The target is a YwqK family antitoxin from a Chitinophaga toxin-antitoxin system, or possibly one domain of it: MTKYSRLLSGLSLLSLTTGAWSCTDTVAPNRQLLRQVMREENGSIRWKVYGFSDDPNKEKVEVYFTNGKVKEVFFRHYGHKEGPGTVFYENGTLSETGHWHEDNRVGEFRYYRQDGKLECVQYFGLIGESIEPR

The starting design is a 71-residue minibinder: QNLENHLLQGTLMSDGTAIYKVNGKEILKVKVDKKNFDAVQEELRKYLKENYGDAAVMVLDSMMEVFRKYV

Co-folded model of the target and the binder:
């Protein structure tokens, strides 16, 4: 039996596969599948890309700072940014939140200072055009 | 198909060299810059197609778009 599940990146692919068919799993069956890990020379992770079992065209991307903390999390659908996106400062505090549609910012975006205080709110139309703040 | 059990791993060295592995096996080592992203993707595509089939190529193409954006 050829099994390709190896713990090469420090992730357990076996734990991903062993949980998929549990009768006791009452949570939605959307399983994240690790597709890619990119590292720096020192072994630090630069980004990860996850797929989803219920939609092969959906991806989650996690980008990291060199200190190991998450820098950015966003989703893609058919290769374009789609849905929620979050950016953090290196100290772990929130920098930016908002939503994307086909690689364009849409709706409300919130931008924060490094001390956690809200700095500004910006509004975008359906094709990413900036519109007046509310 | 064994796509969900395959992991494409990459390491970017400080000199700009990228080392790509599938399930721990090195499949490509090349110096990467904006001029050769397409050639790198094509080389990876050829390897994945020959060893894992067309479905692996589709997964690679999606993943390489992330690579271009963050490298």
């Amino acid at each position: 039996m050829t099994k390709y599940s190896r713990l090469l990146s420090g992730l357990s692919l076996l734990s991903l596969t062993t949980g998929a068919w549990s009768c006791t799993d009452t949570v939605a069956p959307n399983r994240q599948l690790l597709r890619q890990v990119m590292r720096e020379e020192n072994g630090s992770i630069r980004w990860k890309v996850y797929g989803f079992s219920d939609d092969p065209n959906k991806e989650k991307v996690e980008v990291y700072f060199t200190n190991g903390k998450v820098k950015e999390v966003f989703f893609r659908h058919y290769g374009h940014k789609e849905g929620p996106g979050t950016v953090f400062y290196e100290n772990g505090t929130l920098s930016e939140t908002g939503h994307w549609h086909e690689d364009n910012r849409v709706g409300e975006f919130r931008y924060y200072r490094q001390d956690g205080k809200l700095e500004c709110v910006q509004y975008f139309g359906l094709i990413g055009e900036s519109i007046e703040p509310r | 198909q064994n796509l969900e059990n395959h992991l494409l791993q990459g390491t970017l060295m400080s000199d700009g060299t990228a080392i790509y592995k599938v399930n721990g096996k090195e499949i490509l080592k090349v110096k990467v810059d904006k001029k050769n992203f397409d050639a790198v993707q094509e080389e990876l595509r050829k390897y994945l197609k020959e060893n894992y089939g067309d479905a692996a190529v589709m997964v690679l193409d999606s993943m390489m778009e992330v690579f271009r954006k963050y490298v």

The site lies mainly on the target's strands, taking in Leu33 through Glu40, Arg46, Trp47, Glu59 and Arg76, along with loop residues such as Arg31, Glu41 and Gly79. All structures and effects on binding described here are computed, so they are plausible estimates and not measurements.

Step 1 combines the binder substitutions L7W in a loop, M13K in the first strand and K69Q in the second helix. The starting design has no reliable placement on the target, so its contacts are unknown. The trio is predicted to diminish binding. Placement remains uncertain, and no single substitution can be blamed.

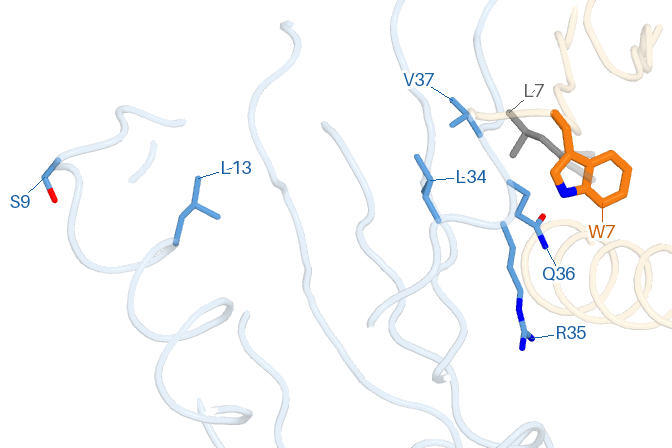
L7W near target Leu34 to Val37, with the old side chain in gray, the new one in orange and target residues in blue. Here and below, any dashes link polar atoms that lie close in one sampled model; the text counts only contacts that most of the models share.

Step 2 makes T11V in the first strand, exchanging a hydroxyl for a methyl group. The result is a predicted loss, with no dependable contacts to explain it.

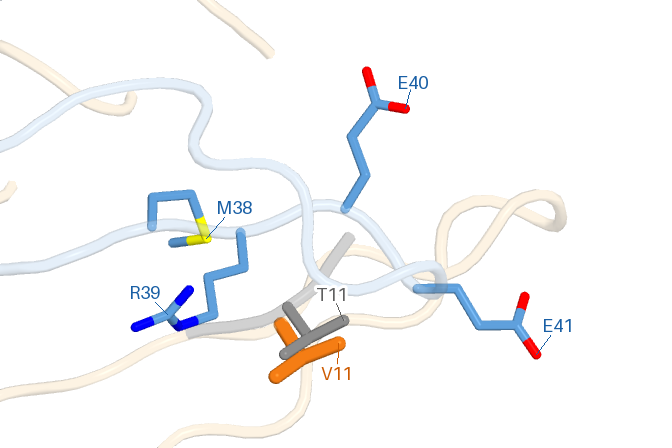
T11V with target Met38, Arg39, Glu40 and Glu41.

Step 3 tries L7I, which moves the branch point of this loop side chain. Predicted binding is about the same, and the binder still lacks a settled position.

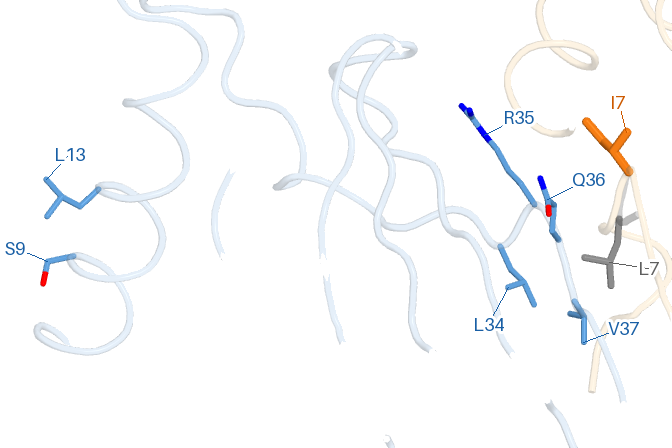
L7I with target Ser9, Leu13 and Leu34 to Val37.

Step 4 introduces L8M in the first strand. The predicted stability of the complex is essentially unchanged. Binder Met8 forms backbone hydrogen bonds with the backbone of target Arg35 and Val37, suggesting strand pairing, but the substitution is not kept.

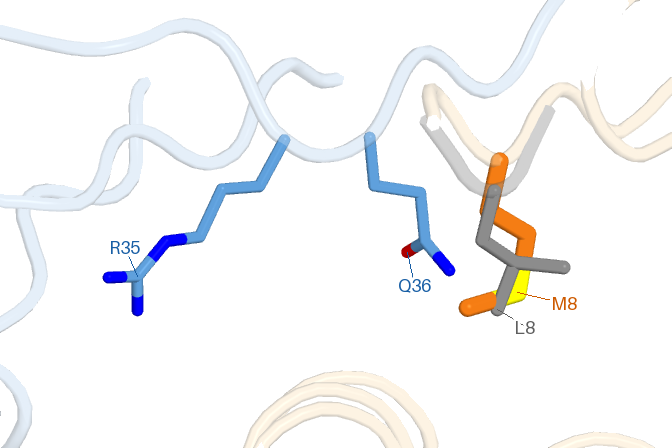
L8M beside target Arg35 and Gln36.

Step 5 lengthens the binder's C-terminal side chain with V71L. This is predicted to destabilize the complex, whose geometry is too uncertain to show why.

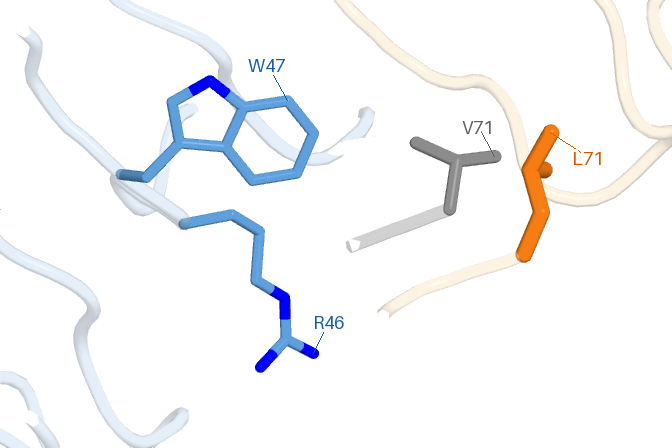
V71L with target Arg46 and Trp47.

Step 6 pairs M13Q in the first strand with V71P at the C-terminus. Together they give a predicted loss. No trustworthy interface emerges, and their effects cannot be separated.

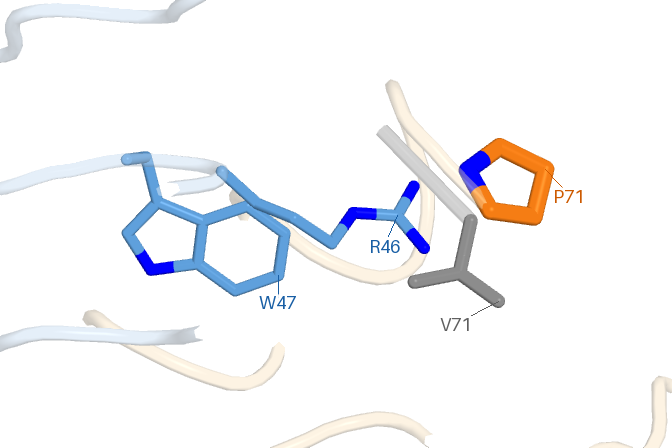
V71P with target Arg46 and Trp47.

Step 7 places L12P in the first strand and is predicted to diminish binding. Contacts remain undefined, though proline lacks an amide hydrogen and may disturb the strand.

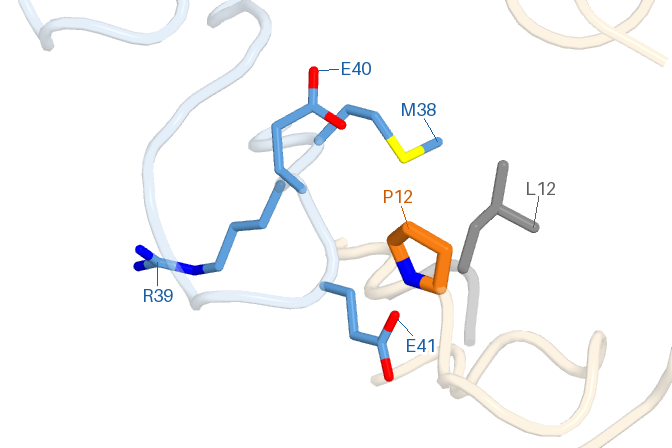
L12P near target Met38 to Glu41, with the old binder laid onto the new pose.

Step 8 applies T11I in the first strand and E65K and V66I in the second helix, still to the starting design. The set is predicted to stabilize the complex and becomes the running best. Binder Ile66 rests against target Trp47, while Ile11 only grazes target Met38 to Glu41. Binder Lys65 hydrogen-bonds to the backbone of target Gly79 but sits near the like charge of Arg76. The helix contacts may account for the gain, although no substitution is tested alone.

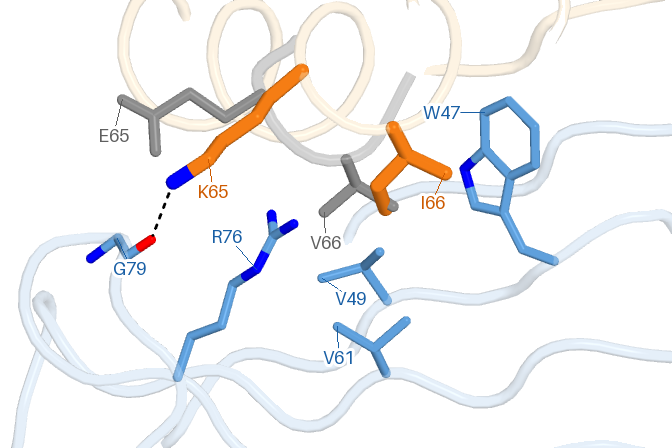
V66I and E65K with target Trp47, Val61, Arg76 and Gly79.

Step 9 makes Q9E in the first strand, where Gln9 lightly brushes target Val37 and Arg39. It brings a predicted gain and is carried forward. Glu9 itself only skims Val37, but its negative charge may suit the neighborhood of Arg39, which binder Lys21 now also approaches. Binder Tyr70 leaves target Trp47 for Val63 and a backbone hydrogen bond with Arg46.

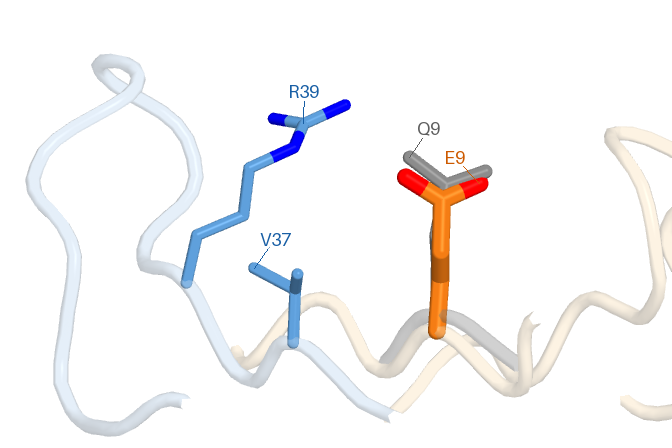
Q9E with target Val37 and Arg39.

Step 10 combines H6F with the reversion I11T. The binder's loop residue His6 has marginal contact with target Leu34 and Arg35, and Ile11 now lies against target Arg39. The pair is predicted to boost binding and joins the running best. Phe6 makes a backbone hydrogen bond to Arg35, and Thr11 keeps the Arg39 contact. Binder Leu3 and Ser14 gain hydrogen bonds to target Arg35 and Glu41 respectively, binder Glu4 forms a salt bridge with target Arg31, and Lys21 no longer sits close to Arg39. The whole segment appears better seated, through either substitution or both.

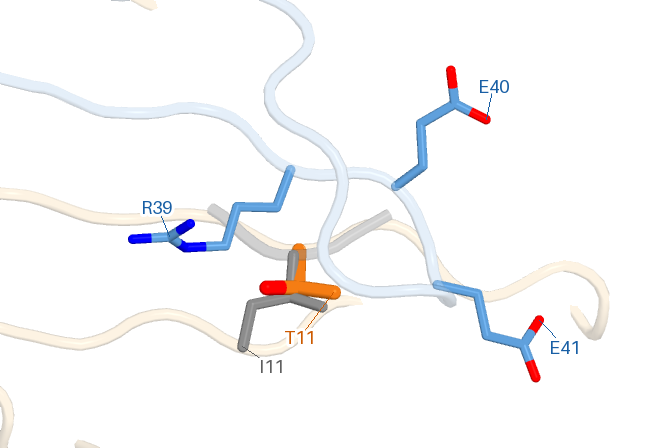
I11T with target Arg39, Glu40 and Glu41.

Step 11 introduces E4Y, G10P and V71Y. Binder Glu4 pairs with target Arg31, Gly10 bonds to the backbone of target Val37 and Arg39, and Val71 leans on target Trp47. A large predicted loss follows. Tyr4 gives up the salt bridge, and Pro10 touches target Met38 but loses the Val37 bond, as expected without an amide hydrogen. These losses probably outweigh a new hydrogen bond from Tyr71 to target Glu40.

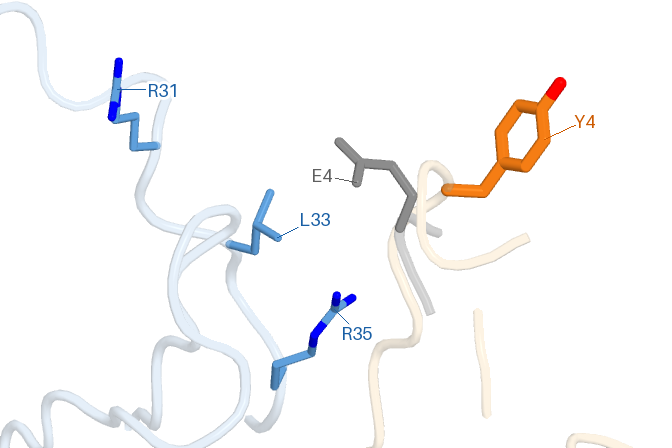
E4Y with target Arg31, Leu33 and Arg35.

Step 12 tests L7W, T11I and M63S. Binder Leu7 lies along target Leu34 to Gln36, Thr11 meets target Arg39, and Met63, in the second helix, covers target Gln36 and Met38. The combination is predicted to destabilize the complex greatly. Trp7 trades Gln36 for Val37, Ile11 stays on Arg39, and Ser63 hydrogen-bonds to Gln36 but no longer reaches Met38. Hydrogen bonds from binder Phe6, Ser14 and Val59 disappear. Lost nonpolar packing at position 63 and added bulk at position 7 are both plausible causes.

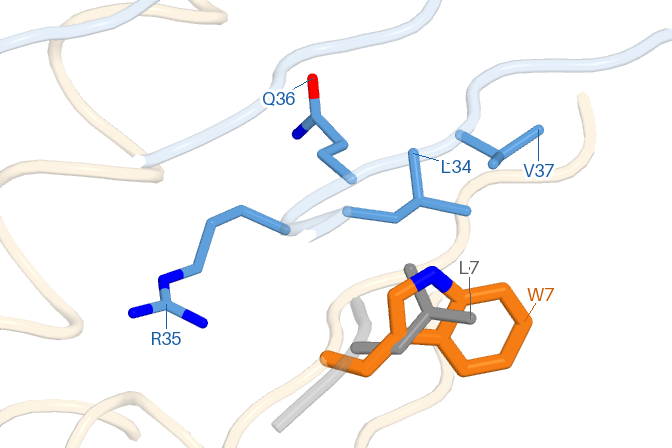
L7W with target Leu34, Arg35, Gln36 and Val37.

Step 13 combines E9Q, M13K and I66R. In the running best, binder Glu9 has a salt bridge to target Arg39, Met13 contacts target Glu41, and Ile66 sits against target Trp47 and Val61. These substitutions are predicted to diminish binding sharply. Gln9 loses the salt bridge, Lys13 remains against Glu41, and Arg66 lies on target Trp47 and Phe74. Each makes the binder more positive, which likely suits this arginine-rich site poorly.

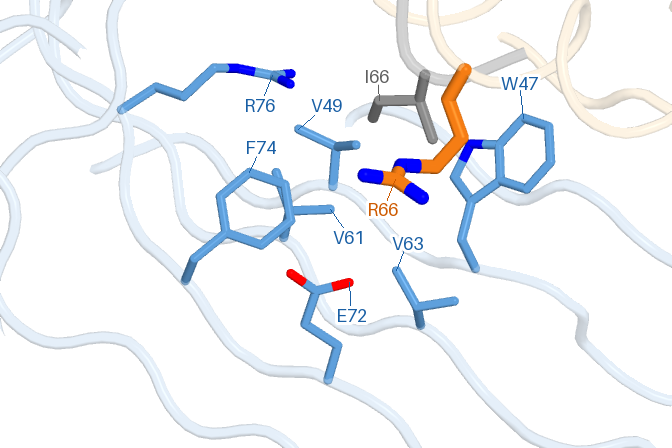
I66R with target Trp47, Val61, Phe74 and Arg76.

Step 14 makes L7D alone, replacing the leucine that lies along target Leu34 to Gln36. The outcome is a predicted loss. The binder adopts a different pose, with Asp7 against target Leu126. A medium-sized aliphatic residue may fit best here, consistent with the neutral isoleucine variant and the losses in both tryptophan combinations.

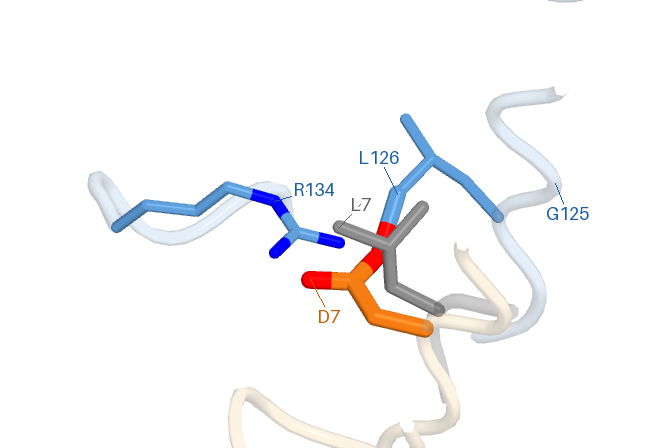
L7D near target Gly125, Leu126 and Arg134, with the old binder laid onto the new pose.

Step 15 tries F67Y in the second helix, where Phe67 touches target Trp47. Predicted binding holds roughly steady, and phenylalanine is retained. Tyr67 makes the same contact, so its hydroxyl seems to add little.

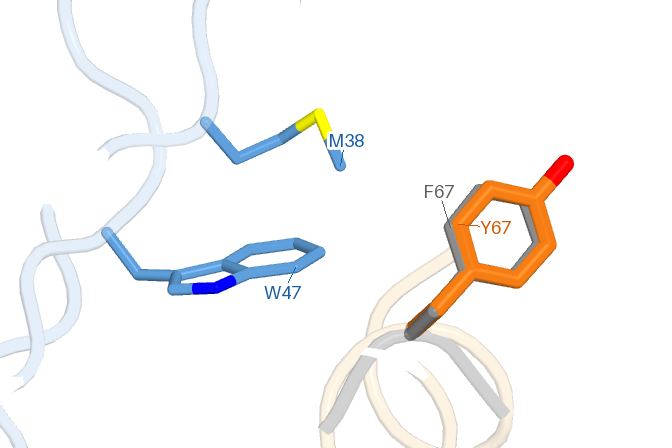
F67Y with target Met38 and Trp47.

Step 16 introduces I66D, replacing the isoleucine against target Trp47 and Val61. It is predicted to stabilize the complex and gives a new running best. Asp66 still contacts Trp47 and adds a salt bridge to target Arg76. Binder Ser62 also hydrogen-bonds to Arg76, while Lys65 releases Arg76 and Gly79. Binder Tyr70 settles against target Arg46 and Trp47 as Phe67 leaves the tryptophan. Aspartate probably helps by matching the arginine's charge while staying against the ring.

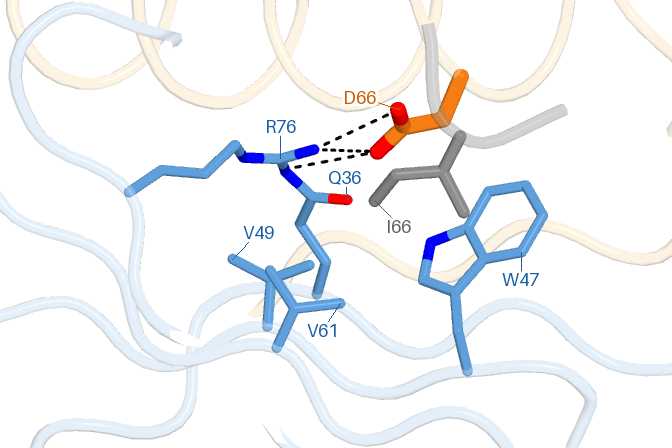
I66D with target Trp47, Val61 and Arg76.

Step 17 makes L12E in the first strand, where Leu12 pairs backbone to backbone with target Arg39. The predicted loss is large. Glu12 keeps that bond and even adds a salt bridge to target Arg46, so its own contacts do not explain the result. Binder Tyr70 exchanges its packing against Arg46 for a backbone hydrogen bond, and the leucine may be needed as nonpolar support between strand and helix.

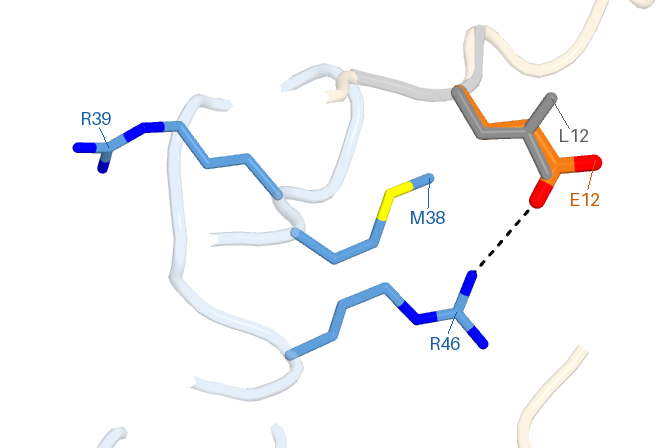
L12E with target Met38, Arg39 and Arg46.

Step 18 combines L3M, E43A and D66V. The binder's loop residue Leu3 lies against target Arg35 and shares a backbone hydrogen bond with it, Glu43 in the first helix has no persistent target contact, and Asp66 engages target Trp47 and Arg76. The set is predicted to diminish binding greatly. Met3 preserves the Arg35 contacts, whereas Val66 keeps only Trp47. Binder Ser62 loses its bond to target Glu59, and Met63 parts from target Met38. The missing Arg76 salt bridge is a likely contributor, though it is not isolated here.

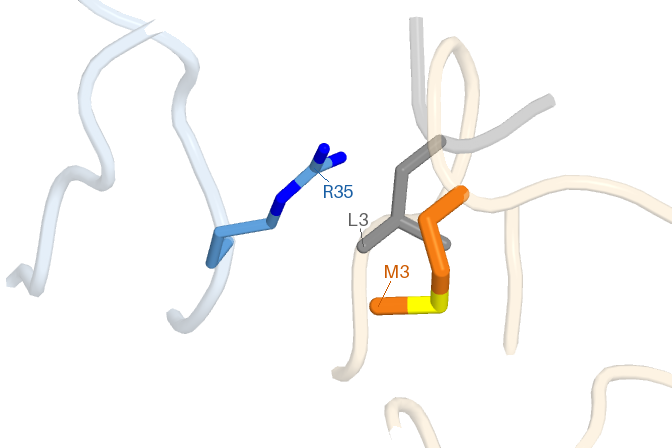
L3M beside target Arg35.

The best design overall comes from step 16 and carries H6F, Q9E, E65K and V66D relative to the start: QNLENFLLEGTLMSDGTAIYKVNGKEILKVKVDKKNFDAVQEELRKYLKENYGDAAVMVLDSMMKDFRKYV

It shows a large predicted gain over the starting design, and its interface is modelled with confidence.

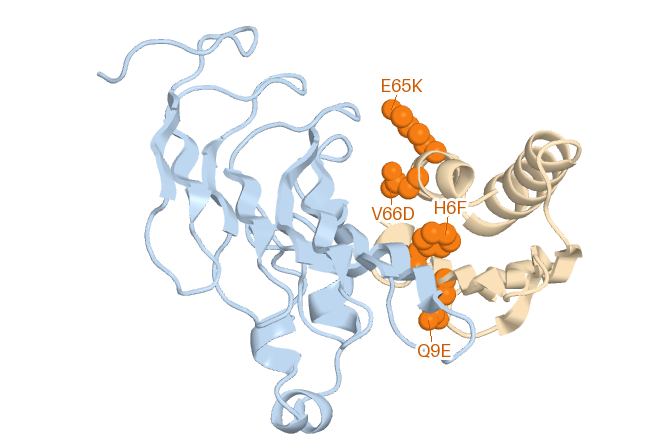
The final complex, with the target in pale blue, the binder in pale orange and side chains that differ from the start as orange spheres.

The predictions favor a binder that pairs a strand with the target and lays a helix alongside. The backbones of binder Leu8, Gly10 and Leu12 bond to those of target Arg35, Val37 and Arg39, flanked by hydrogen bonds from binder Leu3, Phe6 and Ser14. Acidic side chains at binder positions 4, 9 and 66 meet target Arg31, Arg39 and Arg76, with single substitutions supporting the latter two. Positions 7 and 12 appear to want leucine-like side chains. On the binder's helix, Met63, Phe67 and Tyr70 supply large nonpolar surfaces for target Met38, Arg46 and Trp47, while the small, polar Ser62 bonds to target Gln36, Glu59 and Arg76.

The predictions disfavor proline in the pairing strand and acidic residues at positions 7 and 12, even where a new salt bridge forms. With less certainty, because these changes come only in combinations, they also argue against tryptophan at position 7, a small polar residue at position 63 and positive charge at position 66.